# Minibinder substitutions against a Mycobacteriales cupin domain protein

Target sequence: MPNRVIHARLDTLPTESLAGGALVRTAVRGDQSLITINWFHPGHSVQTPPPHSHPFDQVSFVFSGKIGFDVDGEVYEVAAGEVLHIPADAPHTAWLIGDEVALNVDVYAPVRDDYRHLVAHQADAFND

Starting binder sequence: MSEEELRRALRELVERARERAREFRDPRELARYVNRELYAILEANRGFEALRRYVQSQIFEREGIEGLSHPEAVSLVVREIVRIVMEERARE

Predicted complex (target, then binder):
């Protein structure tokens, strides 16, 4: 049983702005999961940082638009309605394909500690 | 995590990377080792924001990039450590 139920519109959750505004991110967590919600915006000149990796896997959904993923040197074009599993330690990066805002949702388990700041709005609901 | 603690942890990580470089002929293997070690350090010390702020200030001054995420900051540090260690190894 969760300590507190959250019901909110995604656009009211606190966000961070990345890559000069090209990527806007928020997150929600449970006891054993963390989910990021990512909006990729067009109209930015993109010099992305190099691919990053982490010691846990992720499952990446695209719900609108299209996003390119480079995973360990192989490119996947992921359109709305598609999913990509990225293994632990695999270097990866992503970019917007096209000129419409894309919506990507990434699922992590367990809760990733490097994203704790994104779920500070839920701190009172969890004892960790 | 204080900046002093972070700098000390990073120096110690570089030393461990130097020791392990003989075992990892492929730089990608060294990068995986360094990345996992840095994540462990930062998780244990709640240091991700301290690292991000440190790296972000340096990247902004040199390249004008804003909006660096926590994992991106880790990745940039890992790449720099691997670069330094592999260049030193090539000179030996």
């Amino acid at each position: 049983m969760p300590n507190r139920v959250i019901h909110a519109r995604l656009d009211t959750l606190p966000t961070e702005s990345l890559a000069g505004g090209a990527l806007v991110r928020t997150a929600v967590r449970g006891d054993q999961s963390l989910i990021t919600i990512n909006w990729f915006h067009p109209g930015h000149s993109v010099q992305t940082p190099p691919p990053h990796s982490h010691p846990f896997d992720q499952v990446s959904f695209v719900f609108s638009g299209k996003i390119g993923f480079d995973v360990d040197g192989e490119v996947y074009e992921v359109a709305a309605g598609e999913v990509l599993h990225i293994p632990a330690d695999a270097p990866h990066t992503a970019w917007l394909i096209g000129d419409e805002v894309a919506l990507n949702v990434d699922v992590y388990a367990p809760v990733r500690d490097d994203y704790r700041h994104l779920v500070a709005h839920q701190a009172d609901a969890f004892n960790d | 995590m204080s900046e002093e603690e972070l700098r000390r942890a990073l120096r110690e990580l570089v030393e461990r990377a130097r020791e392990r470089a003989r075992e990892f002929r492929d730089p990608r293997e060294l990068a995986r080792y360094v990345n996992r070690e840095l994540y462990a350090i930062l998780e244990a010390n709640r240091g991700f924001e301290a690292l991000r702020r440190y790296v972000q200030s340096q990247i902004f001054e040199r390249e004008g990039i804003e909006g660096l995420s926590h994992p991106e900051a880790v990745s940039l540090v890992v790449r720099e450590i691997v670069r330094i260690v592999m260049e030193e190894r090539a000179r030996e």

All structures and binding outcomes here are computed predictions, not measurements.

## R28F + E43G

R28F + E43G scores about level with the starting design, the first reference. In binder helix 2, F28 gives up the salt bridge from R28 to target D72, and G43 only grazes target D113, against which E43 rested. Neither contact seems essential, and the reference stays.

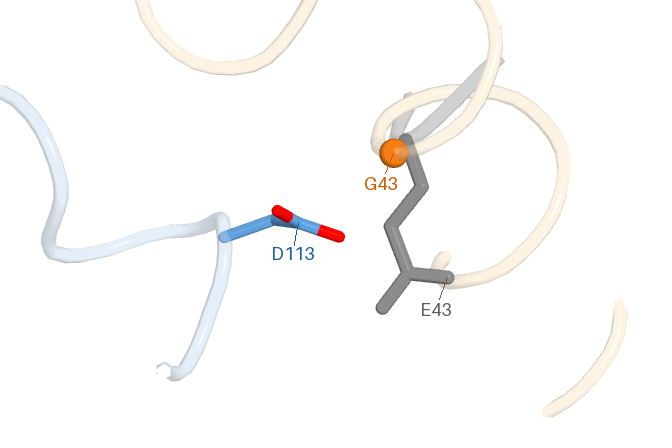
E43G beside target D113, with the old side chain in gray, the new in orange and target residues in blue. These views use one predicted model apiece and draw its polar contacts as dashes; the text counts only contacts that most of the models share.

## H70Q + L76H

Predicted binding is essentially unchanged by H70Q + L76H, both in helix 4, so neither is kept. Q70 still lies against target D114 and H117 but lacks the histidine's hydrogen bonds to them. H76 loses the leucine's contact with target P50, while binder P71 gains one with target D114.

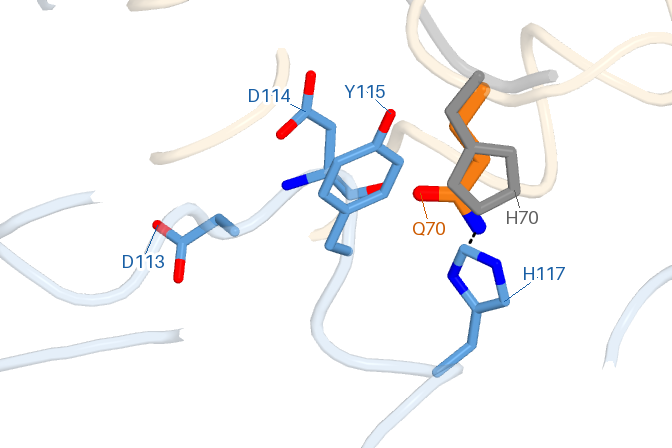
H70Q with target D113, D114, Y115 and H117.

## I65V + A73H

I65V + A73H is predicted to bind better and becomes the reference. Loop residue I65 only brushed target Q47, and neither V65 nor H73, in helix 4, makes a lasting contact in this model. Some packing on target D113, D114 and H117 is even lost, so the contacts leave the gain unexplained.

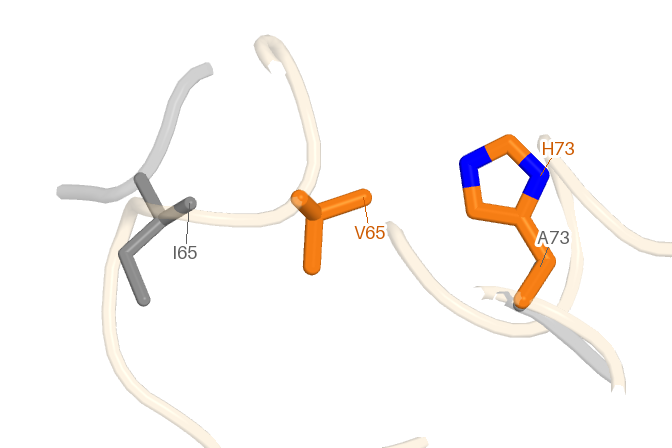
I65V + A73H, with the old binder laid onto the new pose and no target residue near enough to draw.

## L51A + F60L

L51A + F60L makes no appreciable difference to modelled binding and is not kept. Position 51, in helix 3, and position 60, in the following loop, have no stable target contact before or after, which may be why smaller side chains are tolerated.

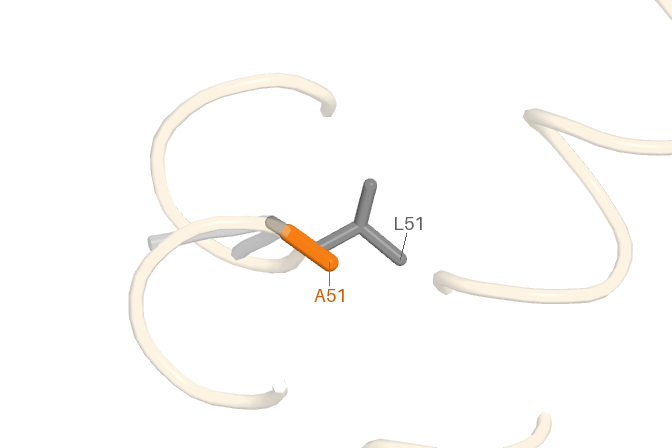
L51A, with no target residue within drawing range.

## L51A + I59G + E61N

The modelled interaction gets stronger with L51A + I59G + E61N, and all three are carried forward. None engages the target directly, but the backbone of binder E66 now hydrogen-bonds to that of target A19 and G20, and binder Y39 regains its packing on target D114. Glycine and asparagine allow unusual backbone angles and may let the loop settle against the target, though no substitution is tested alone.

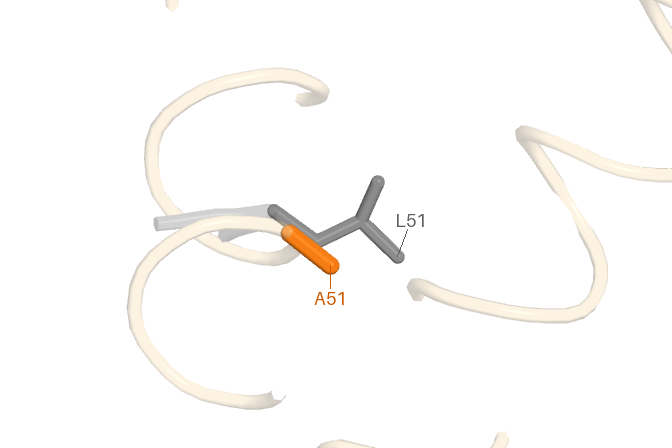
L51A, shown without target residues because none is close by.

## R36F + R46I + P71A

R36F + R46I + P71A scores far below the reference, and the model cannot place the binder reliably. In the reference, R36 of helix 2 rests on target P55 and forms a salt bridge with D89, which phenylalanine cannot do. Binder P71 fits against target H52, D114 and Y115, a surface alanine would cover less well. Any benefit from removing the charge of loop residue R46, close to target R116, is not apparent.

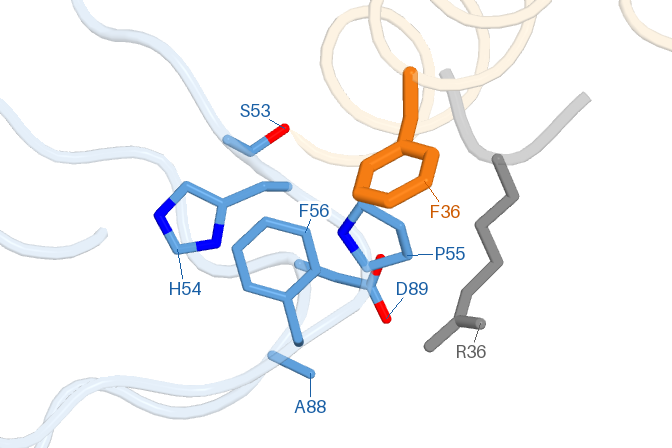
R36F laid onto the reference pose, with target S53, H54, P55, F56, A88 and D89.

## N35Q + R36T + V65P

N35Q + R36T + V65P is predicted to weaken binding greatly, leaving the pose uncertain. N35 in helix 2 hydrogen-bonds to both the backbone and side chain of target S53, and the longer glutamine may overshoot. T36 cannot form the salt bridge to target D89. Proline could also distort the loop at V65, which in the current reference touches target P49.

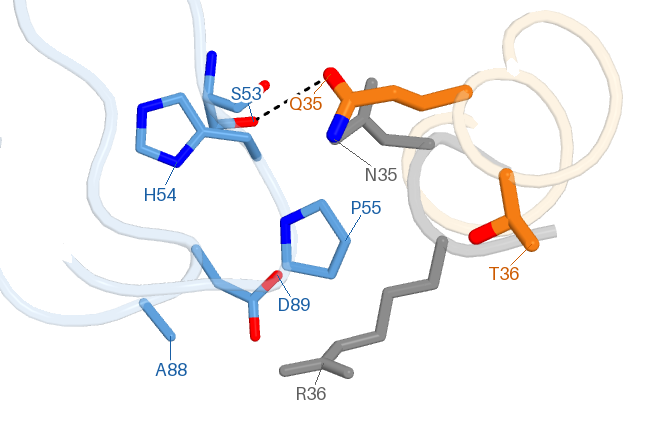
N35Q + R36T near target S53, H54, P55, A88 and D89.

## G67V + E72R

With G67V + E72R, predicted binding is much worse and no dependable pose emerges. Binder G67 makes a backbone hydrogen bond with target A19, and a branched valine may disfavor the loop shape this needs. Binder E72 lies against target P49 and H52, where arginine adds length and reverses the charge. Either could be responsible.

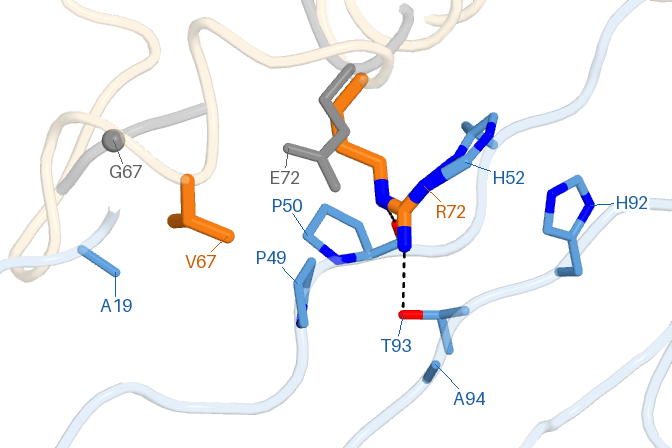
G67V + E72R with target A19, P49, P50, H52, H92, T93 and A94.

## E43K + E72Y

E43K + E72Y scores well below the reference, a large drop. K43 gains a salt bridge with target D113, which E43 hardly touched. Y72, however, lies on target P49 and P50 instead of P49 and H52, and the backbone bonds from binder E66 to target A19 and G20 disappear. The bulky ring may displace that loop, at a cost the salt bridge does not repay.

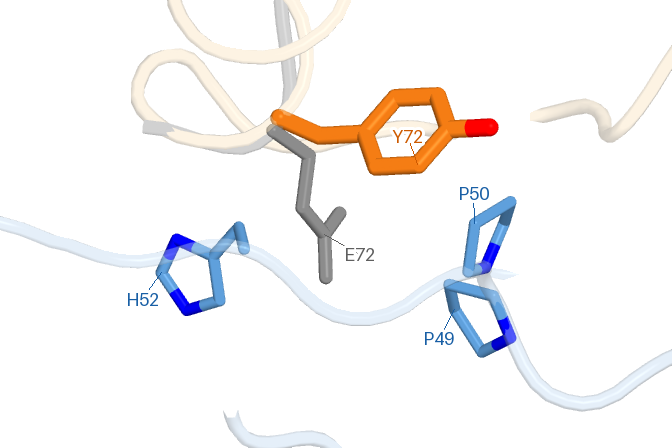
E72Y beside target P49, P50 and H52.

## F48Y + E66V + L76V

The modelled interaction is far weaker for F48Y + E66V + L76V. Y48 in helix 3 keeps the phenylalanine's contacts with target D113 and D114, and V66 keeps the backbone bonds while adding packing on target G20. The shorter V76 no longer reaches target P50, and binder Y39 loses its packing on target D114. Both losses have been tolerated before, so the contacts do not account for so large a fall.

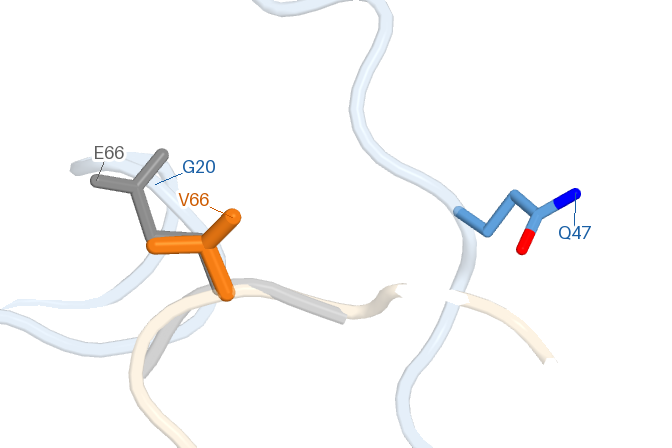
E66V with target G20 and Q47.

## R36V + R46E

R36V + R46E is predicted to bind much worse, with no trustworthy placement. Glutamate at 46 should in principle complement target R116, but valine at 36 cannot pair with target D89. Losing that salt bridge is a plausible cause, although E46 might also be repelled by nearby target aspartates.

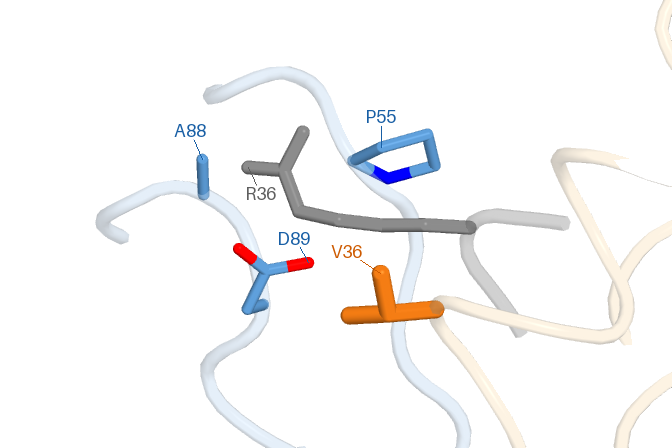
R36V near target P55, A88 and D89.

## L42R + R46N + F48T

Modelled binding falls sharply with L42R + R46N + F48T, and the binder's position becomes unclear. L42 in helix 2 only skimmed target D113, while F48 lay against D113 and D114. Threonine offers much less surface than the ring, and replacing hydrophobic residues at both positions may loosen the binder's own packing. N46 removes the like charge near target R116, but its effect cannot be separated.

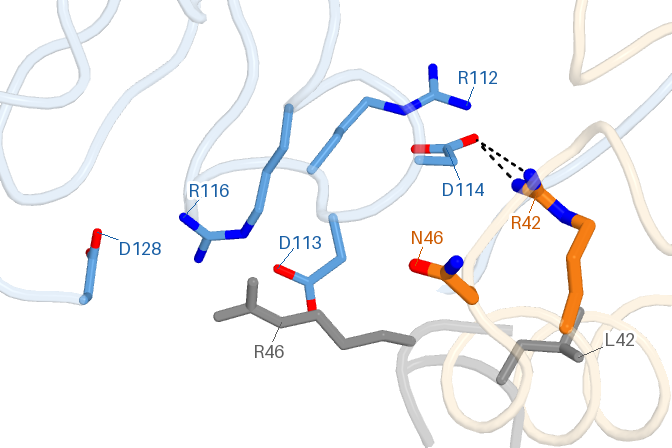
L42R + R46N with target R112, D113, D114, R116 and D128.

## R36D + F48K + R79I

R36D + F48K + R79I scores far below the reference and yields no reliable complex. D36 would face target D89 with the same charge. K48 could in principle pair with target D113 or D114, but sacrifices the flat aromatic surface. R79 in helix 4 only grazes target P50 in the reference, making it the less obvious suspect.

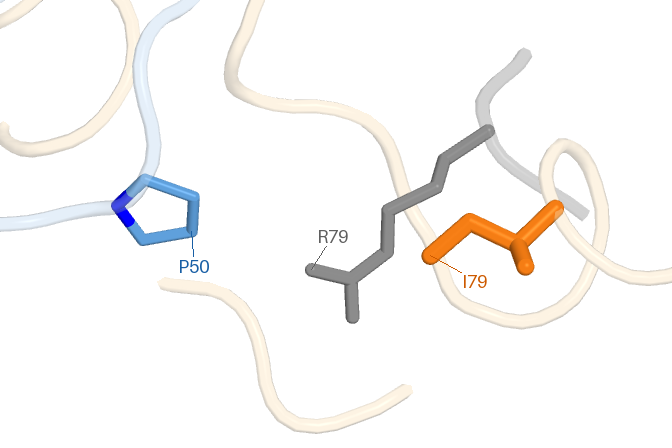
R79I laid onto the reference pose beside target P50.

## E37Q + H70Q

E37Q + H70Q is predicted to strengthen binding and becomes the reference. Position 37, in helix 2, has no lasting target contact either way. Q70 stays against target D114 but leaves H117, and binder E63 now packs on target P50. Removing a negative charge may suit this acidic target, but H70Q was previously part of a neutral mutant in another background, and neither substitution can be credited alone.

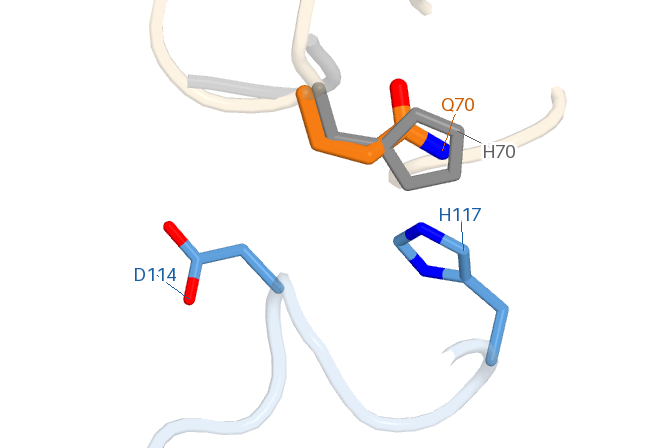
H70Q with target D114 and H117.

## N35Q + F48E

N35Q + F48E greatly weakens the modelled interaction, and the pose is unresolved. Glutamine again lengthens the side chain that hydrogen-bonds to target S53. E48 replaces the ring lying on target D113 and D114 with a negative charge that both would be expected to repel.

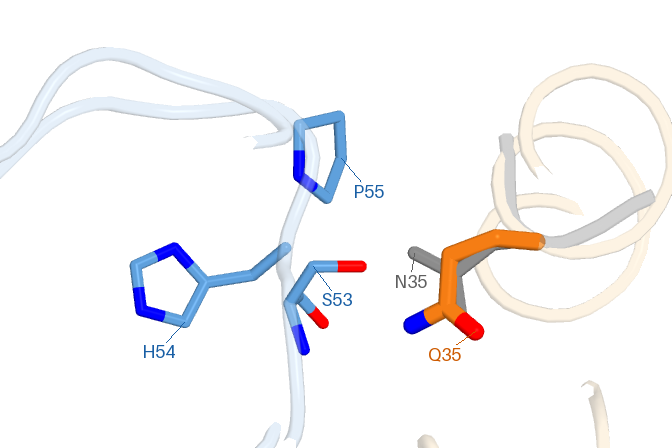
N35Q laid onto the reference pose, with target S53, H54 and P55.

## R46Y + F48Y

R46Y + F48Y is predicted to bind far worse, with no credible placement. In the reference, R46 packs against target R116 despite their like charges, an arrangement tyrosine may not reproduce. Y48 adds a hydroxyl beside target D113 and D114. Both mutants containing F48Y score far lower, though each carries other substitutions.

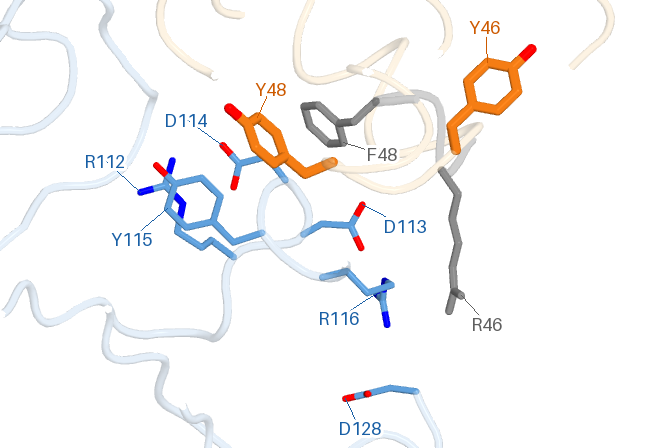
R46Y + F48Y laid onto the reference pose, with target R112, D113, D114, Y115, R116 and D128.

## The final design and what the target favors

The best design carries E37Q + L51A + I59G + E61N + I65V + H70Q + A73H. It is predicted to bind far better than the start, with a confidently modelled interface.

Final binder sequence: MSEEELRRALRELVERARERAREFRDPRELARYVNRQLYAILEANRGFEAARRYVQSQGFNREGVEGLSQPEHVSLVVREIVRIVMEERARE

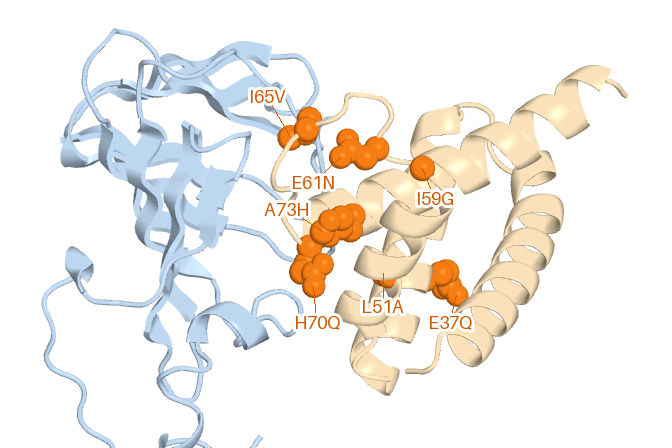
The final complex, with the target in pale blue, the binder in pale orange and side chains that differ from the start as orange spheres.

The predictions favor preserving the contact face of helix 2: a short amide at 35 for target S53, arginine at 36 for P55 and D89, and tyrosine at 39, which lies on H54, P55 and F56 and hydrogen-bonds to D114. Binder R32 also touches target D89. They favor phenylalanine at 48 against target D113 and D114, and keeping binder R46 despite its charge.

On the other side, the favored loop pairs the backbone of binder E66 and G67 with target A19 and G20, while binder E63 and V65 rest on target P50 and P49. Helix 4 supplies Q70 against target D114, P71 against H52 and Y115, E72 and S75 against H52, and L76 against P50.

The predicted gains come from substitutions at the edge of the interface or away from it. Mutants that replace N35, R36, R46 or F48, or put a large side chain at 72, all score far lower, even when they offer a complementary charge. These changes look best avoided, with the caveat that each is tested only in combination.